User: What is the target, and where is its site?

Model: It is a YgiT-type zinc finger protein from a Planctomycetota bacterium. The site combines helical, strand and loop surfaces, with both hydrophobic and charged side chains. All structures and outcomes here are computed predictions, plausible but untested.

User: The target sequence is MPEELHSFSEEGPFKNCTICEKDLEHLGLYEVQKVYRDKEVIFETAICQACGEDLSKEMSRESLEAMKGFMLCNFKPTEEPDHCHFCGFPRALFENFTIIGACRELSLLLPMIIMCEKCSEDLQGQLSRKTRDVQGDFIRDHFPGVPADLDLSPAVGTLF

The starting minibinder, 88 residues long, is NSEFEEIREEIIEEIKEVLVELAEEDEENDEDSEEKSEEFDEVIREVLEEKFYEEISDKMDSPFDIRDALKEVQEIYIELREFAKELL

Each trial makes substitutions in the incumbent, the best binder so far. Binder P63, in helix 3, packs against target S56, M59, L64 and F160. If it becomes P63G, which way would predicted binding move?

Model: Upward, most likely, so P63G is carried forward. The glycine only grazes target K68, but the pose shifts and binder F64 reaches target K68 and L72. Removing the rigid ring may let the binder settle differently.

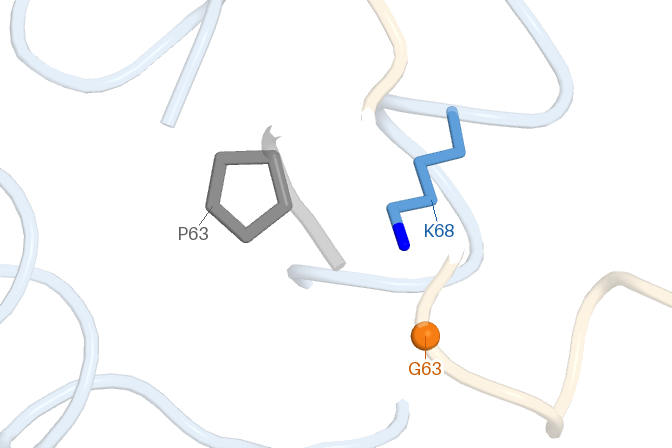
P63G near target K68, with the old binder overlaid on the new pose; old side chains are gray, new ones orange and target residues blue. Throughout, dashed lines are the polar contacts of just the one model drawn; some don't hold up in repeat predictions, and the text doesn't count them.

User: Binder E49, in helix 2, forms a salt bridge with target K76. Binder D41 has no steady contact, and loop residue D61 lies near the like-charged target E65. Say whether D41S, E49N and D61E raise predicted binding.

Model: They do, and all three stay. N49 hydrogen-bonds to the backbone of target L72 and C73, while S41 and E61 make no steady contact. The new bonds or reduced repulsion could help, but the effects cannot be separated.

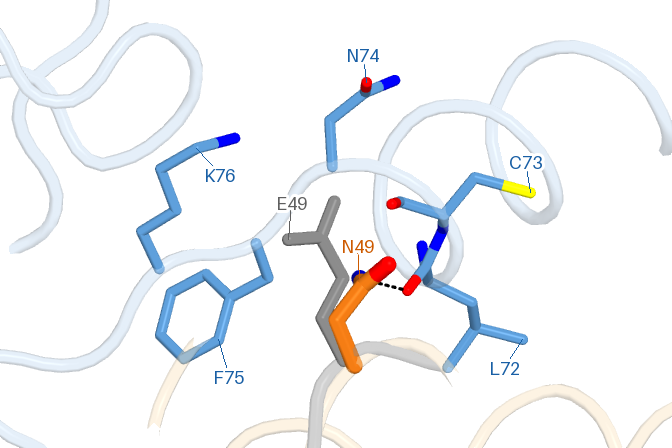
E49N beside target L72, C73 and K76.

User: In helix 3, binder F64 touches target K68 and L72, L70 packs on target F75, and R81 pairs with target E79. Evaluate F64W, L70T and R81N: better binder, worse or equivalent?

Model: A far worse binder, by prediction, and the model cannot place it reliably. A bulkier ring, a smaller polar side chain or the lost charge could each be responsible.

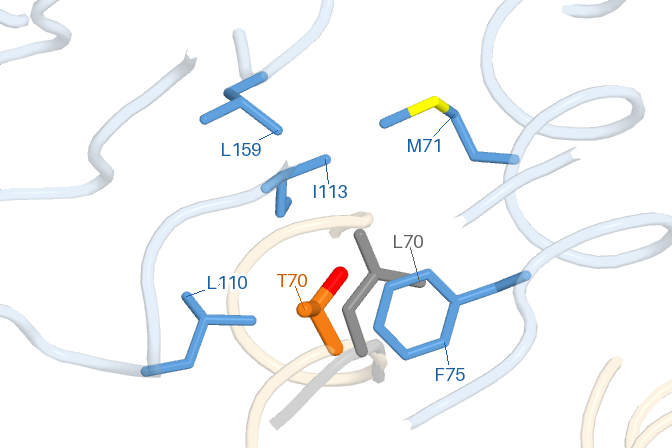
L70T near target M71 and F75, with the variant overlaid on the earlier pose.

User: The binder's loop residue M60 touches target K68. In helix 3, R67 hydrogen-bonds to target Q49 and touches A102 and L159, while V73 meets target F75 and P77. True or false: M60L, R67L and V73M strengthen predicted binding.

Model: True, it improves greatly, giving a new incumbent. The pose shifts: L60 packs on target K68 and L72 and hydrogen-bonds to K68 through its backbone, L67 rests against target E31, and M73 against F75. Better hydrophobic packing is plausible, though no single substitution can take the credit.

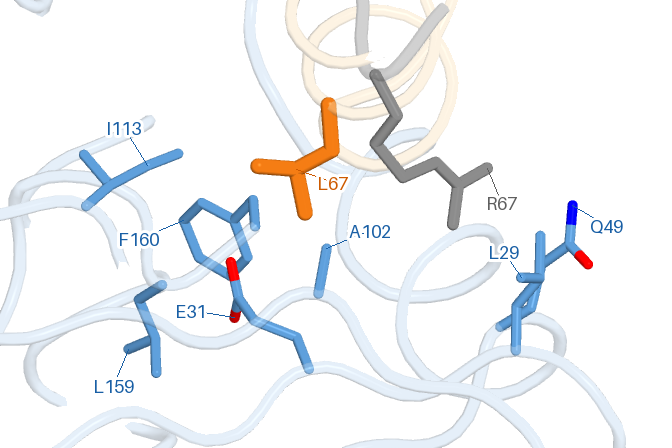
R67L among target E31, Q49, A102 and L159.

User: Binder Q74, in helix 3, hydrogen-bonds to the target's T78 backbone and packs on L110 and P111. In the model, does Q74I tighten or loosen the complex?

Model: It loosens the modelled complex considerably. Isoleucine packs on target F75, L110 and P111, but cannot make the side-chain hydrogen bond, and the pose shifts. That bond probably helps position the helix.

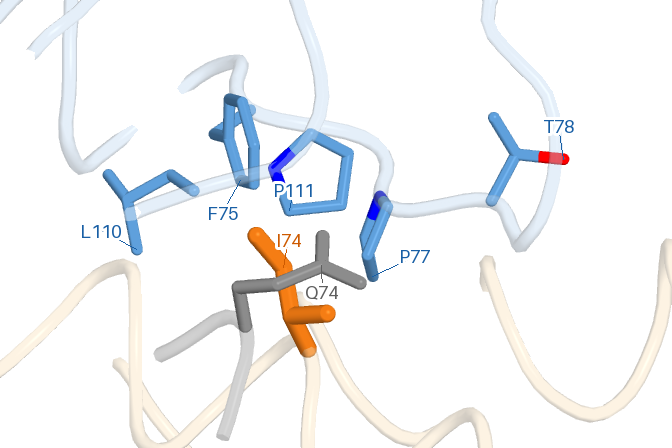
Q74I near target F75, T78, L110 and P111.

User: Binder K71, on the same helix, packs on target L109. If the incumbent acquires K71A, where does predicted binding go?

Model: Probably nowhere, so K71 stays. Alanine touches target L110 instead, suggesting that lysine's length and charge add little here.

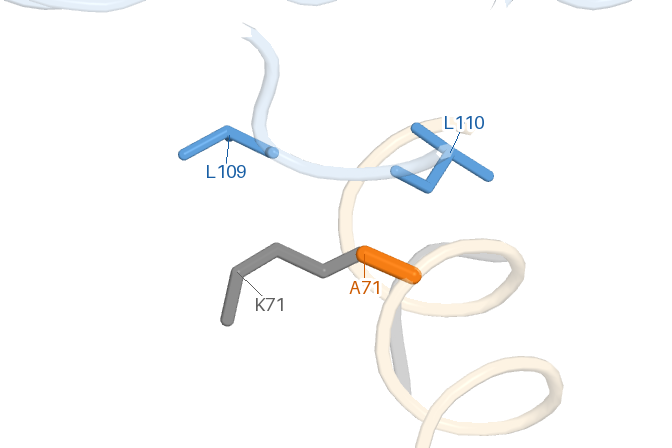
K71A beside target L109 and L110.

User: Binder D58, in helix 2, just brushes target K68. Say whether D58K raises predicted binding.

Model: It doesn't; it lowers it sharply. K58 has no steady contact, the pose shifts, and binder S57 and L60 lose their backbone hydrogen bonds to target K68. Repulsion between the lysines is possible, but no direct contact shows it.

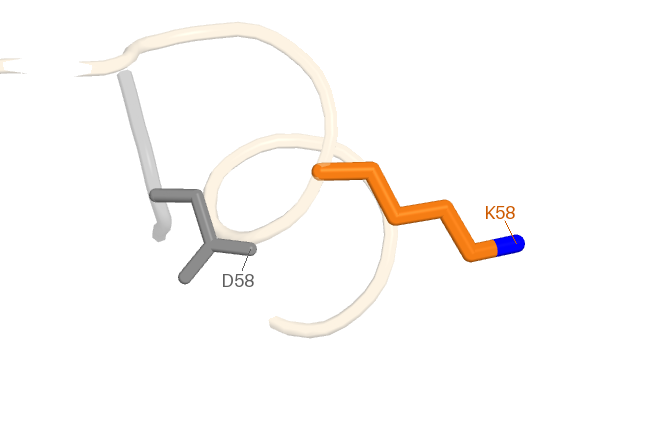
D58K, with the old binder overlaid on the new pose and no target residue close enough to draw.

User: Binder I15, in helix 1, has no steady contact, while I78, in helix 3, packs on target E79. Evaluate I15L and I78D together with D58K.

Model: The model gives a much worse binder. The pose shifts, and none of the new residues holds a contact. Aspartate may be repelled by target E79, but D58K alone could account for the drop.

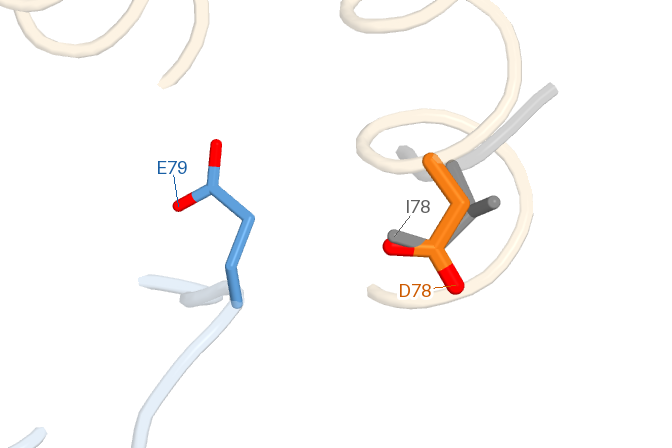
I78D near target E79.

User: In helix 2, binder R45 packs on target K76 and P77 and hydrogen-bonds to the P77 backbone, while Y53 covers target G69, L72 and C73. Binder Q74 has its bond to target T78. True or false: R45Y, Y53R and Q74M strengthen predicted binding.

Model: False; it gets far weaker. Y45 preserves arginine's contacts, but R53 touches only target C73, and M74 packs on target F75, P77 and P111 without the hydrogen bond. Those two losses are the likelier causes, though neither is isolated.

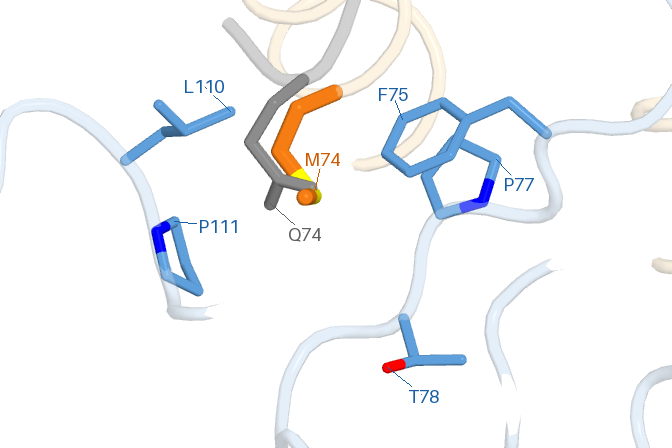
Q74M near target F75, P77, T78 and P111.

User: Binder N1, at the terminus, and E39, in helix 2, have no steady contacts, whereas R45 holds target K76 and P77. Do N1S, E39R and R45T tighten or loosen the modelled complex?

Model: Neither; predicted binding is about the same, and the incumbent stands. S1 and R39 make no steady contact. T45 keeps the packing but loses the hydrogen bond, which therefore seems dispensable.

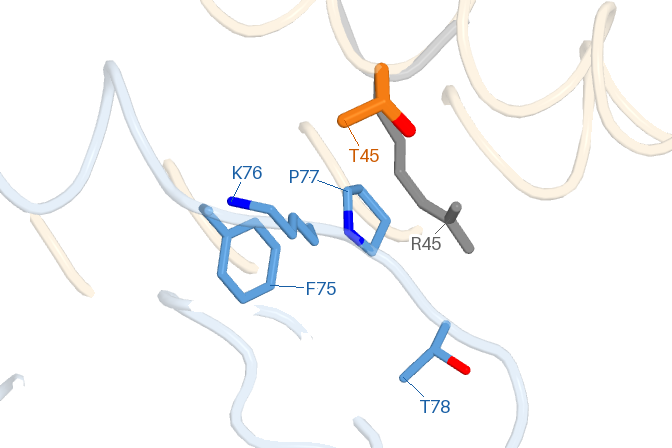
R45T beside target K76 and P77.

User: Binder Y53 lies against target G69, L72 and C73. With Y53F alone, which way would predicted binding move?

Model: Most likely steeply downward. F53 keeps target L72 and C73 but loses G69, and backbone hydrogen bonds from binder S57 and G63 disappear. The hydroxyl seems to matter, although it has no identified hydrogen-bond partner on the target.

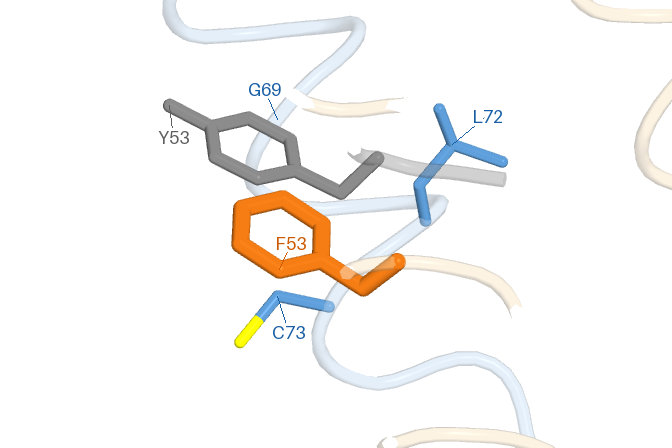
Y53F beside target G69, L72 and C73.

User: Binder Y77, in helix 3, packs on target P77 and T78. Say whether Y77H raises predicted binding.

Model: It doesn't; it lowers it substantially. Histidine touches the same residues, so its contacts offer little explanation, though binder Q74 loses target L110. A smaller, more polar ring may cover the proline less well.

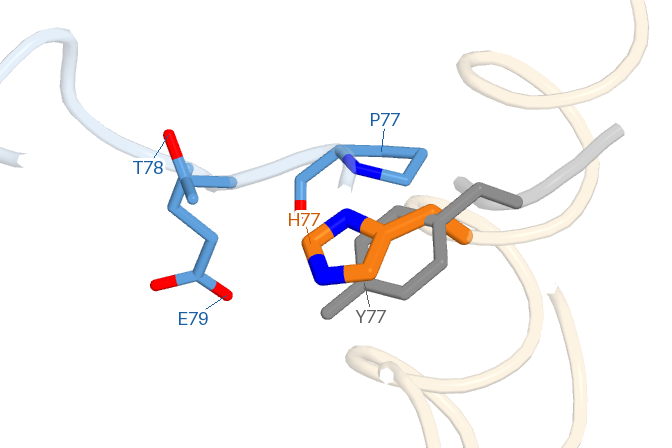
Y77H near target P77, T78 and E79.

User: Binder I66, early in helix 3, packs on target M67, K68 and M71. Evaluate I66P: better, worse or equivalent?

Model: A far worse binder, as modelled. The pose shifts, and proline touches target K68 and L159 but neither methionine. It probably fills that hydrophobic patch poorly and, lacking a backbone NH, may distort the helix.

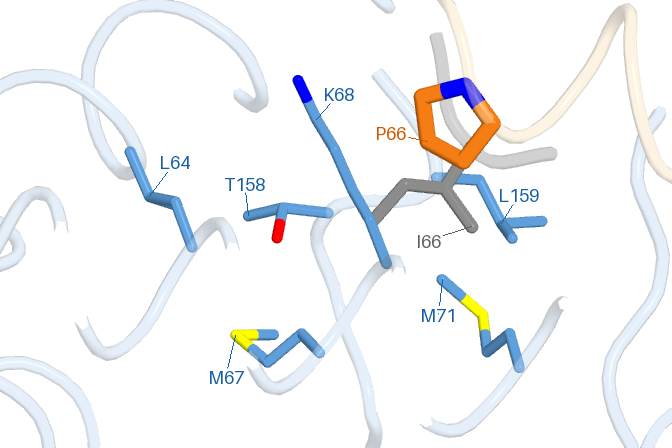
I66P among target M67, K68, M71 and L159.

User: Binder I7 has no steady contact, Y53 covers target G69, L72 and C73, and Y77 meets target P77 and T78. True or false: I7L, Y53F and Y77H strengthen predicted binding.

Model: False; it weakens greatly. L7 makes no steady contact, and H77 keeps only target P77. F53 retains all three partners here, so losing target G69 is not a general explanation. The drop fits the results for each tyrosine substitution alone.

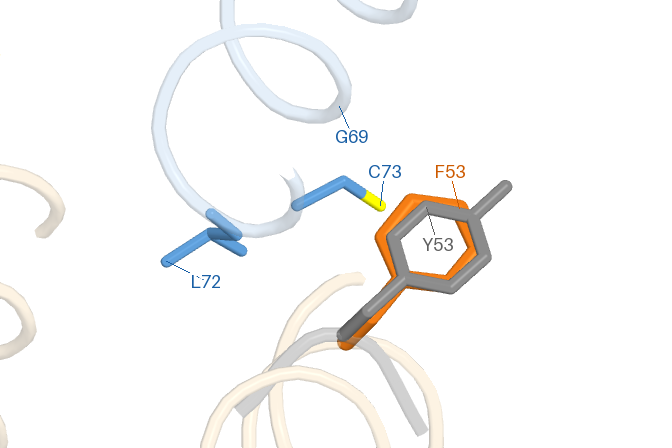
Y53F, from the variant with I7L and Y77H, near target G69, L72 and C73.

User: Binder K71 touches target L109, and both tyrosines have the contacts just described. Do Y53F, K71A and Y77H tighten or loosen the modelled complex?

Model: They loosen it markedly. F53 meets target L72 and C73, A71 skims L110, and H77 meets P77 and T78. Since K71A alone changes little, the tyrosine substitutions are the probable cause.

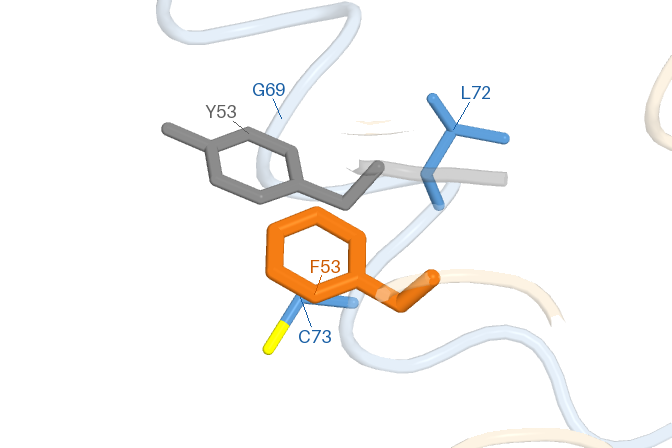
Y53F, from the variant with K71A and Y77H, near target G69, L72 and C73.

User: Which design is best overall?

Model: The incumbent carrying D41S, E49N, M60L, D61E, P63G, R67L and V73M. It is predicted to bind far better than the start, with a confidently modelled interface.

Its sequence is NSEFEEIREEIIEEIKEVLVELAEEDEENDEDSEEKSEEFSEVIREVLNEKFYEEISDKLESGFDILDALKEMQEIYIELREFAKELL

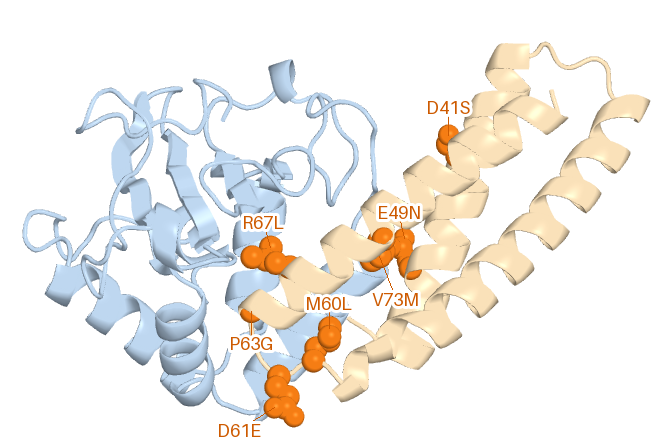
The final complex, with the target pale blue, the binder pale orange and side chains that differ from the start as orange spheres.

User: What does this target want from a binder?

Model: The predictions favor hydrophobic cover of the target's M67 to F75 stretch, supplied by binder L60, I66, L70 and M73. Binder F64 adds an aromatic ring near target L29 to E31, with L67 alongside. Of these, only position 66 is tested alone.

Around that core, they favor glycine at binder 63, tyrosines at 53 and 77, and glutamine at 74 to bond with the target's T78 backbone. Binder N49 also reaches target backbone, though its contribution is not isolated. Positions 45 and 71 appear to tolerate smaller side chains.

They argue against lysine at binder 58, proline at 63 or 66, a purely hydrophobic side chain at 74, and even the conservative substitutions Y53F and Y77H.